# Tuning a nanobody against a DUF6894 domain protein

The target is a DUF6894 domain-containing protein from Hyphomicrobiales.

Target sequence: MSIFYLHIRDGELLLADVEGQEFPDVEAAHAEAVRSAREMLAEKVKLGEIVDGQEIEIVDEAGDVVGLVPLKETFRVA

Starting nanobody, numbered sequentially along the chain: QVQLVESGGGLVQPGGSLRLSCAASGFLFEYFNMNWVRQPPGKGLEWVSDINWKDGSATYVDSVEGRFTIIRDNDKKMVYLQMTSLKTEDTAVYYCAKDRYSYTSGDFIHEGQGTQVTVSS

Here is the predicted structure of the unmutated complex.
């Protein structure tokens, strides 16, 4: 189990995940980031808000960016 | 933790060939550009090559273009550098490096000891 931080980035604005969460690996942290991104998208849709460049940054305990989840890439539009 | 482990270096004569390997772990490998950099004796780090994560396109420093090929294998989380027509000026410690962010280039991390390539008669 390692701590990963799931920050929300909106351009230059960063909403930091100060406490982080424990996951067995980066793949597990990614799965949670995808679930979180989809929840955020659903809320934006309900409010009629623009879905644009927001993303979740996955950061490890060493402070390295180890993954990114753009919100708009978590669902499909055909 | 991000880990990059280089191997495959050795002693080779001018005109020879080597293939370097880099095993990556601790990050979503398939979403990051990967690089090879090298440190010649008594000099600073020198960028050698990169490979783009989206389309697999590769770029090289002029001095190695046509002789070196960078290859990535996302399933195995491996990067390779196939080197041919080696010259004495290719002598260096070679490091594998991850770009810091998936959308930036030239801002990268290298880890591990690197792998020594020595090209000598």
């Amino acid at each position: 189990m390692s701590i990963f931080y799931l920050h929300i980035r909106d351009g230059e604005l960063l909403l930091a995940d100060v406490e982080g969460q424990e996951f067995p690996d980066v793949e597990a942290a990614h799965a949670e980031a995808v679930r979180s991104a989809r929840e955020m998208l659903a809320e934006k849709v309900k409010l009629g808000e623009i879905v644009d460049g927001q993303e979740i940054e996955i950061v490890d305990e060493a402070g390295d960016v180890v993954g990114l989840v753009p919100l708009k890439e978590t669902f499909r539009v055909a | 933790q991000v880990q990059l482990v280089e191997s495959g270096g050795g002693l080779v004569q001018p005109g020879g060939s080597l293939r370097l390997s880099c095993a990556a772990s601790g990050f979503l490998f398939e979403y990051f550009n990967m690089n090879w950099v090298r440190q010649p004796p008594g000099k600073g780090l020198e960028w050698v090559s990169d490979i783009n994560w989206k389309d697999g396109s590769a770029t090289y420093v002029d001095s190695v273009e046509g002789r070196f090929t960078i290859i990535r294998d996302n399933d195995k989380k491996m990067v390779y550098l196939q080197m041919t027509s080696l010259k004495t000026e290719d002598t260096a410690v070679y490091y594998c490096a991850k770009d810091r962010y998936s959308y930036t280039s030239g801002d990268f991390i290298h880890e591990g000891q690197g792998t020594q390539v020595t090209v000598s008669s």

Every structure and binding effect described here comes from computational prediction, with nothing measured in the lab.

## The CDR1 and CDR3 loops

The first candidate pairs F29L in the binder's CDR1 loop with S105P in CDR3, and it is predicted to bind more tightly. Neither position has a consistent target contact before or after. The gains appear nearby: binder Y31 now rests against target L68, while binder Y101 hydrogen-bonds to target E55 and touches E57. Proline restricts the backbone, so a change in loop shape is plausible, but either mutation could be responsible. Both enter the parent sequence, the best design so far, on which each new candidate is built.

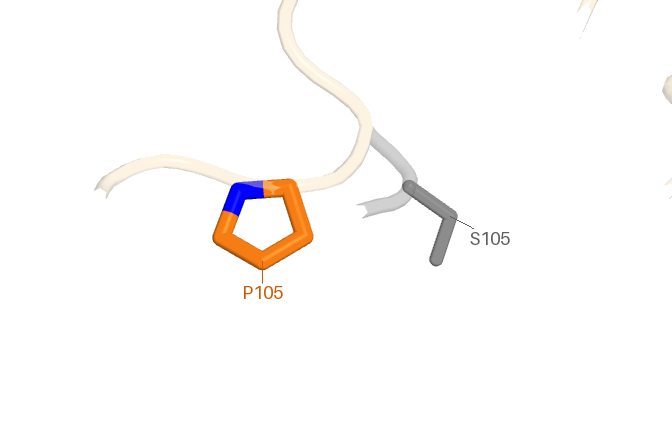
S105P, with the old side chain gray and the new one orange; target residues, blue in the close-ups, are too distant to appear here. Dashes in these pictures mark polar contacts in a single prediction; some don't hold up in repeat predictions, and the text doesn't count them.

With L28V, the modelled interaction gets weaker. Binder L28 nestles against target V26, H30 and G67 and makes a backbone-to-backbone hydrogen bond with V66. Valine keeps most of this but loses V26, probably because it is a carbon shorter. A new contact from binder Y31 to target H30 and a salt bridge from binder K77 to target E27 do not make up the difference.

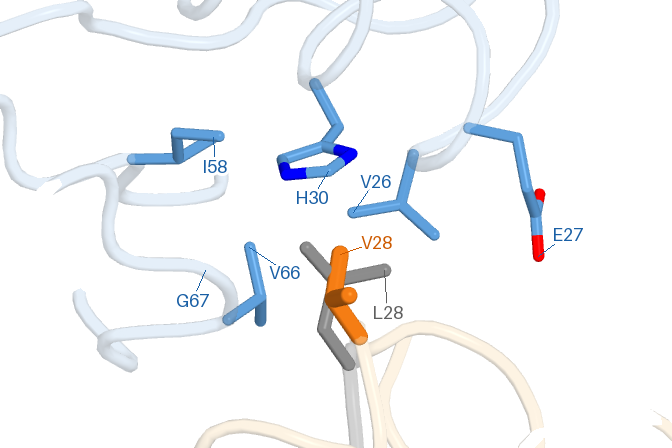
L28V among target V26, H30, V66 and G67.

Combining G26L and Y101W is predicted to impair binding severely. Binder position 26 only grazes the target with either residue. Tryptophan at 101 still meets target E57 and V65, but it lacks tyrosine's hydroxyl and loses both the E55 hydrogen bond and the L68 contact. Target D64 also changes partners, from binder H110 to a salt bridge with R100. The damage cannot be assigned to either mutation alone, and neither is kept.

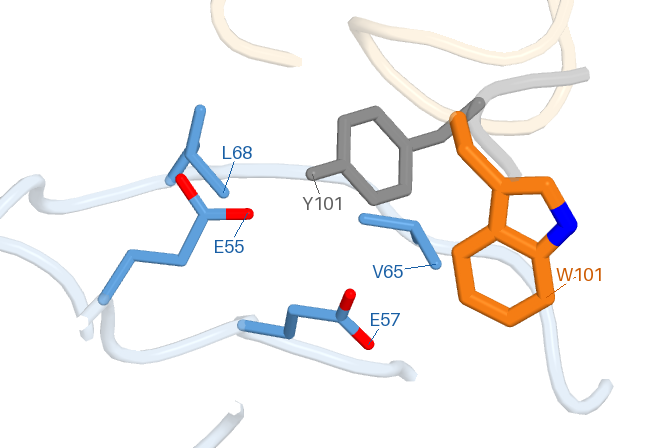
Y101W beside target E55, E57, V65 and L68.

I109T leaves predicted binding essentially unchanged. Although binder I109 touches target D64 in the starting design, it has no lasting contact in the parent sequence, and threonine makes none either. That may be why a more polar side chain matters so little. The parent sequence keeps isoleucine.

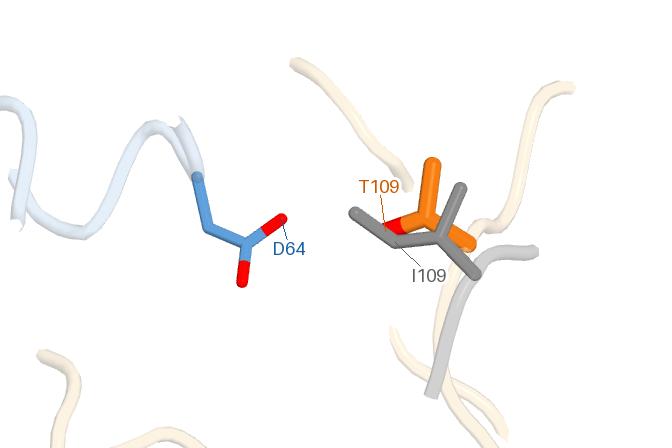
I109T shown with target D64.

L28V together with Y101T is predicted to be tolerated, with no real gain or loss. Valine again gives up target V26, and threonine loses the tyrosine's hold on target E55, E57, V65 and L68. Since L28V alone is unfavorable, the contacts do not explain this result, though it suggests that binder Y101 is not indispensable. The pair is not carried forward.

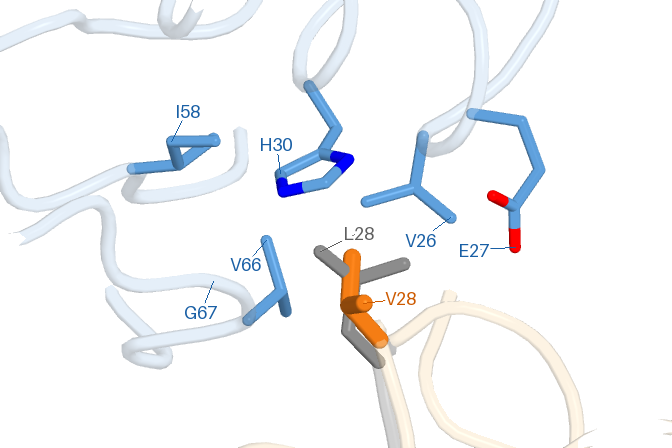
L28V, from the pairing with Y101T, near target V26, H30, V66 and G67.

## Along the target's V65 to L68 stretch

Predicted binding is reduced by F27M. Both side chains lie against target V66, and the candidate even adds a hydrogen bond from binder Y31 to target H30 and a salt bridge from binder K77 to target E27. The contacts alone give no reason for the decline. Perhaps a flat, rigid ring covers this hydrophobic spot better than flexible methionine does.

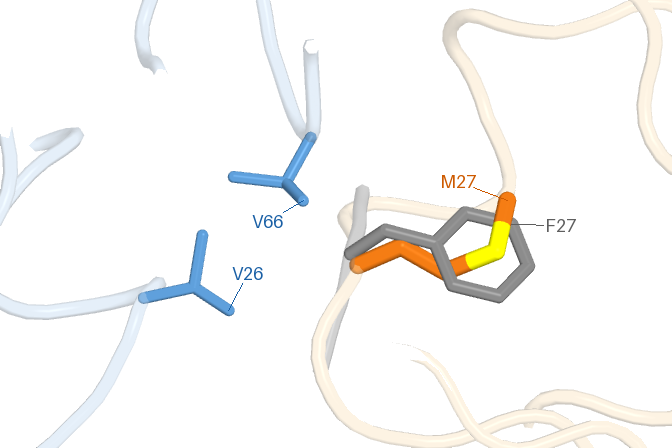
F27M next to target V26 and V66.

The candidate carrying G26F and F32L is predicted to bind far more weakly. In the parent sequence, binder G26 just brushes target V26 and V66, while binder F32 spreads across target V65, V66 and G67. The mutant cannot be placed reliably on the target, so its contacts are unknown. Added bulk at 26, the missing ring at 32, or both could be to blame.

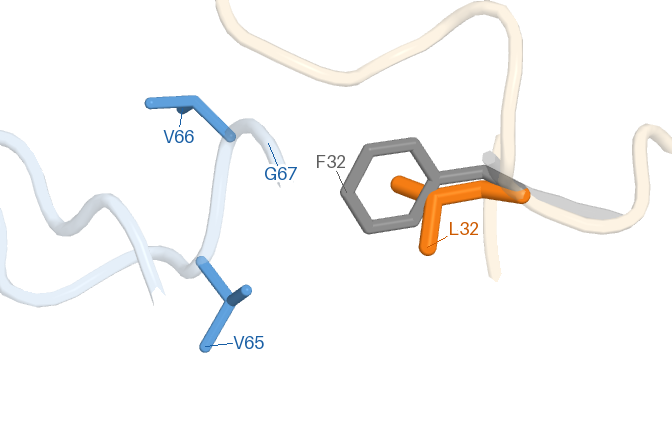
F32L overlaid on the parent's pose, with target V65, V66 and G67.

When F32N is paired with Y101L, the modelled interaction weakens. The small, polar asparagine replaces the ring's broad contact with a hydrogen bond to the backbone of target V66, and leucine at 101 retains only target V65. The nanobody shifts, and binder R100 takes over from H110 at target D64. The new polar contacts seem a poor exchange for those lost, although the two mutations cannot be judged separately.

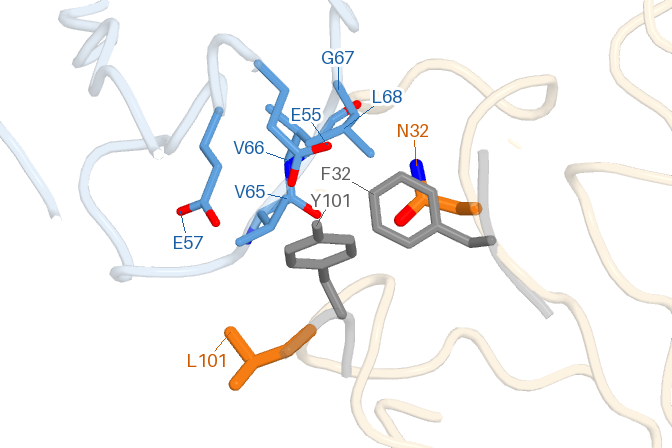
F32N and Y101L with target E55, E57 and V65 through L68.

L28W plus W53L is predicted to be highly damaging. Tryptophan at 28 preserves the backbone bond to target V66 and the contact with H30, but it meets E27 in place of V26 and G67, as though too large for leucine's niche. In CDR2, binder position 53 loses its faint touch on target L68. Binder Y101 also loses its hydrogen bond to target E55. Either mutation may contribute to the drop.

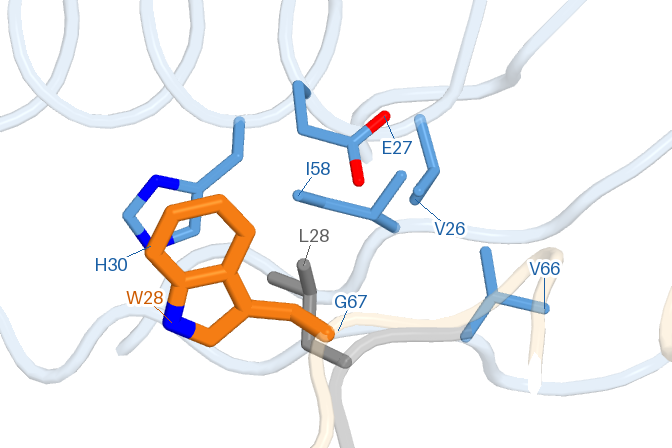
L28W with target V26, E27, H30, V66 and G67.

Placing leucine at two aromatic sites, F32L and Y101L, reduces predicted binding. Binder L32 holds target V65 and V66 but not G67, and L101 merely skims target V65. The nanobody moves again: binder R100 replaces H110 at target D64, and binder Y103 gains a hydrogen bond to target E55. Keeping these sites hydrophobic is apparently not enough to preserve the original fit.

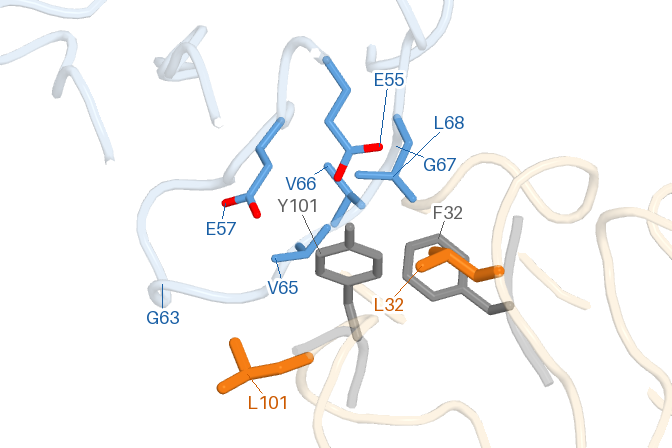
F32L and Y101L alongside target E55, E57 and V65 through L68.

Y103H with I109V makes no appreciable difference to predicted binding. Binder position 103 loses a marginal contact with target R9, while 109 picks up an equally marginal one with target D64. Both sit on the fringe of this interface, which fits the neutral result. The parent sequence stays as it is.

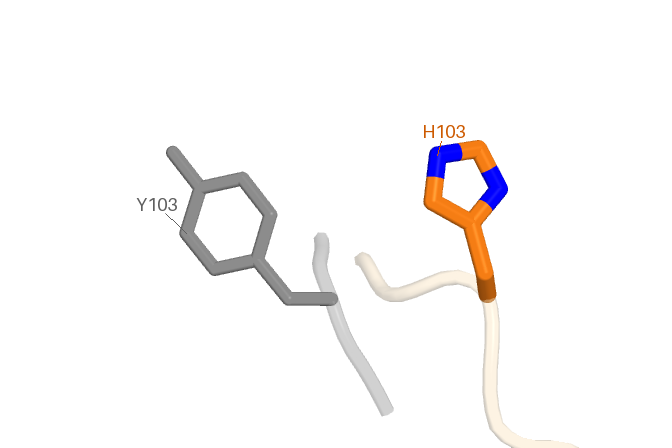
Y103H, with the parent binder superimposed on the new pose and no target residue near enough to show.

The combination of L28V and F32L is predicted to impair binding. Valine keeps target V26, H30 and the backbone bond to V66 but loses G67, while leucine at 32 leaves the V65 to G67 patch for L68. In the altered pose, binder Y31 reaches target P70 and E73, and binder W53 also meets P70. Meanwhile, binder Y101 loses its bond to target E55, and binder H110 lets go of target D64. The larger original side chains may help hold CDR1 in register.

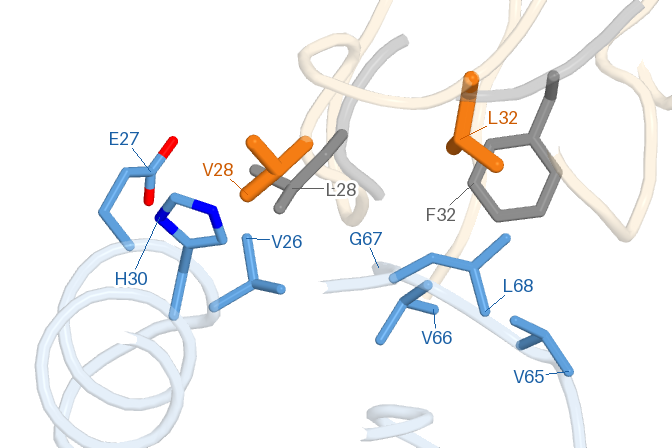
L28V and F32L with target V26, H30 and V65 through L68.

F27P makes the modelled interaction much weaker. The phenylalanine rests on target V66, whereas the proline variant yields no trustworthy binding arrangement. Proline removes the aromatic ring and constrains the backbone right beside binder L28, so it may also disturb that residue's hydrogen bond to target V66.

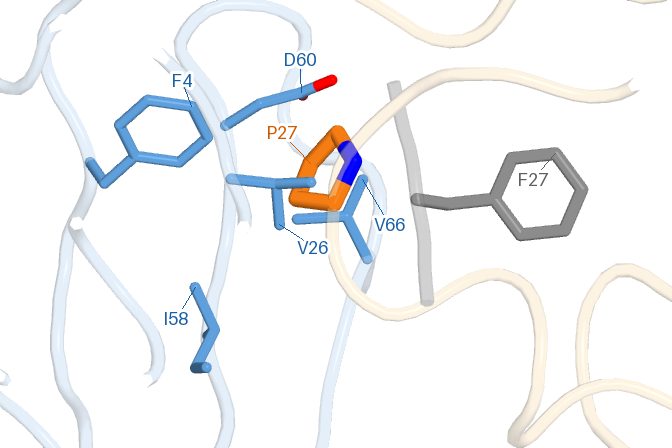
F27P placed on the parent's pose, with target F4, V26, I58, D60 and V66.

## Around target L68, E55 and V66

A candidate with Y31W and Y101V is predicted to bind more weakly. The larger ring at binder position 31 keeps target L68 and extends to P70. Valine at 101 holds only target V65, giving up E55, E57 and L68. Those losses might explain the outcome, but the earlier Y101T pair loses them too without a net penalty, so the tryptophan may share the blame.

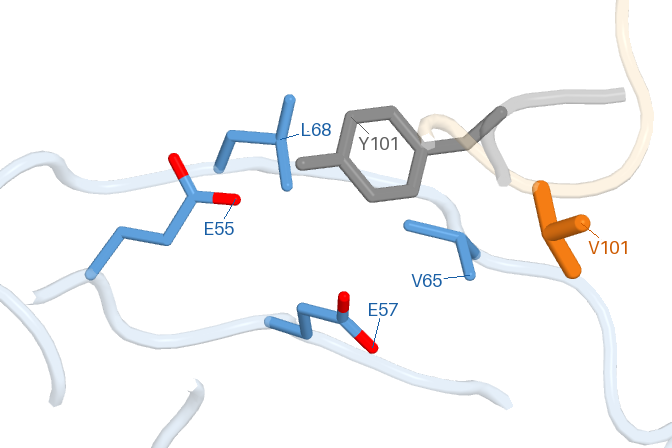
Y101V near target E55, E57, V65 and L68.

G26R with Y103H is predicted to improve binding. Arginine, like the glycine before it, only brushes target V26 and V66, and binder position 103 trades a light touch on target R9 for one on E55. Binder Q1 gains a contact with target A62, while binder Y101 loses target E55, E57 and L68. These contacts do not readily explain the gain. A positive charge may suit this acidic target, and Y103H is neutral in its earlier pairing, but neither mutation is tested alone. Both join the parent sequence.

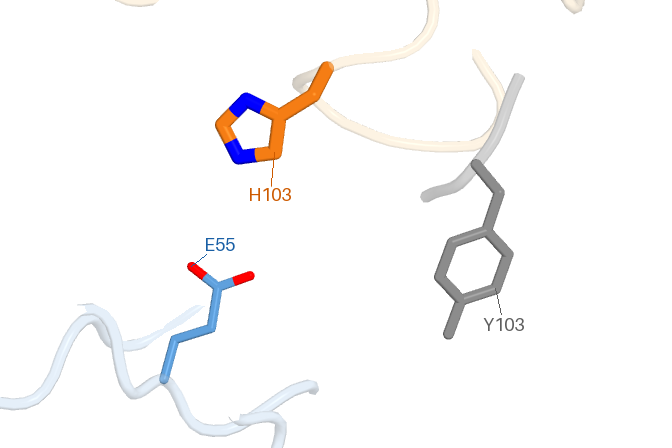
Y103H and target E55, with the previous binder superimposed on the new pose.

With S102P, the modelled interaction gets stronger. Serine scarcely reaches target L68, whereas proline's nonpolar ring settles against it. Binder H103 now sits against target E55 and binder R100 forms a salt bridge with target D64, although binder Q1 loses target A62. Proline probably offers the leucine a better hydrophobic partner, and it may also steady CDR3. The mutation is carried forward.

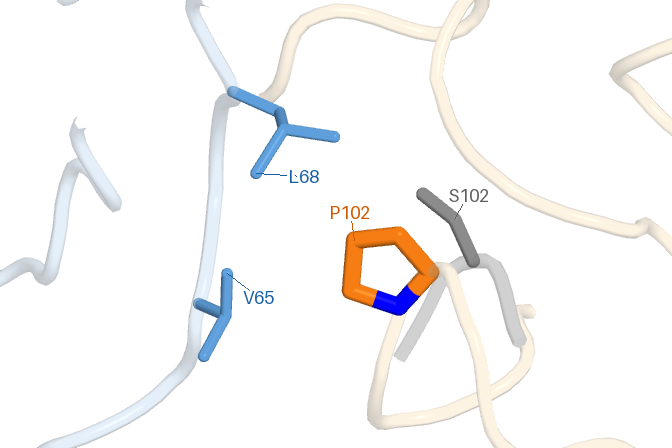
S102P beside target V65 and L68.

Making F27L and Y31F in this updated parent sequence lowers predicted binding. Leucine still touches target V66 and phenylalanine still touches target L68, but target D64 loses both its contact with binder V2 and its salt bridge with binder R100. A preference for a ring at 27 would fit the methionine and proline results, though the missing hydroxyl at 31 could matter too. Neither mutation is kept.

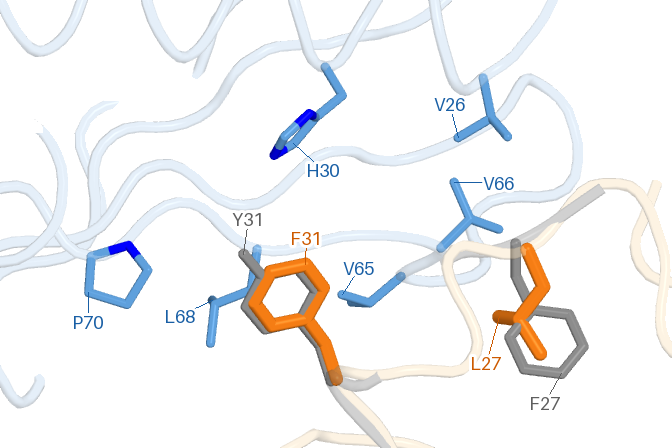
F27L and Y31F with target V26, H30, V66, L68 and P70.

## The whole interface

The best design carries G26R, F29L, S102P, Y103H and S105P. It is predicted to bind much more tightly than the starting nanobody, and its interface is modelled with confidence.

Final sequence: QVQLVESGGGLVQPGGSLRLSCAASRFLLEYFNMNWVRQPPGKGLEWVSDINWKDGSATYVDSVEGRFTIIRDNDKKMVYLQMTSLKTEDTAVYYCAKDRYPHTPGDFIHEGQGTQVTVSS

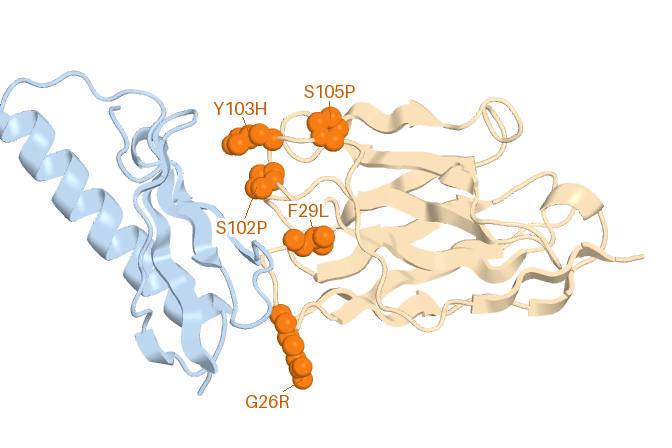
The final complex, with the target pale blue, the binder pale orange and the side chains that differ from the start as orange spheres.

The predictions favor a binder that covers the target's V65 to L68 stretch with well-fitted hydrophobic side chains and hydrogen-bonds to its backbone. In CDR1, that means phenylalanine at 27 against target V66, and leucine at 28 spanning the target's helix (V26, H30) and strand (G67). Phenylalanine also appears preferred at 32: every candidate replacing it fares worse and shifts or loses its pose, though each has a second mutation. Binder L28 and K98 supply the hydrogen bonds to the backbone of target V66 and V65, respectively.

Around this core, the favored design surrounds target L68 with binder Y31, W53 and P102, the proline being the one gain traced to a single mutation. It meets the target's acids with charged or polar partners, binder R100 at D64 and binder H103 at E55. Binder Y101 rests on target V65 but seems less essential, and position 109 tolerates threonine or valine. Binder R26, L29 and P105 make little direct contact, yet they arrive in favorable pairs and are worth keeping.

The predictions argue against removing the rings at binder positions 27 and 32, and especially against proline at 27. Valine at 28 offers no benefit. Tryptophan at 28 and large hydrophobic residues at 26 also look best avoided, although that evidence comes only from paired mutations.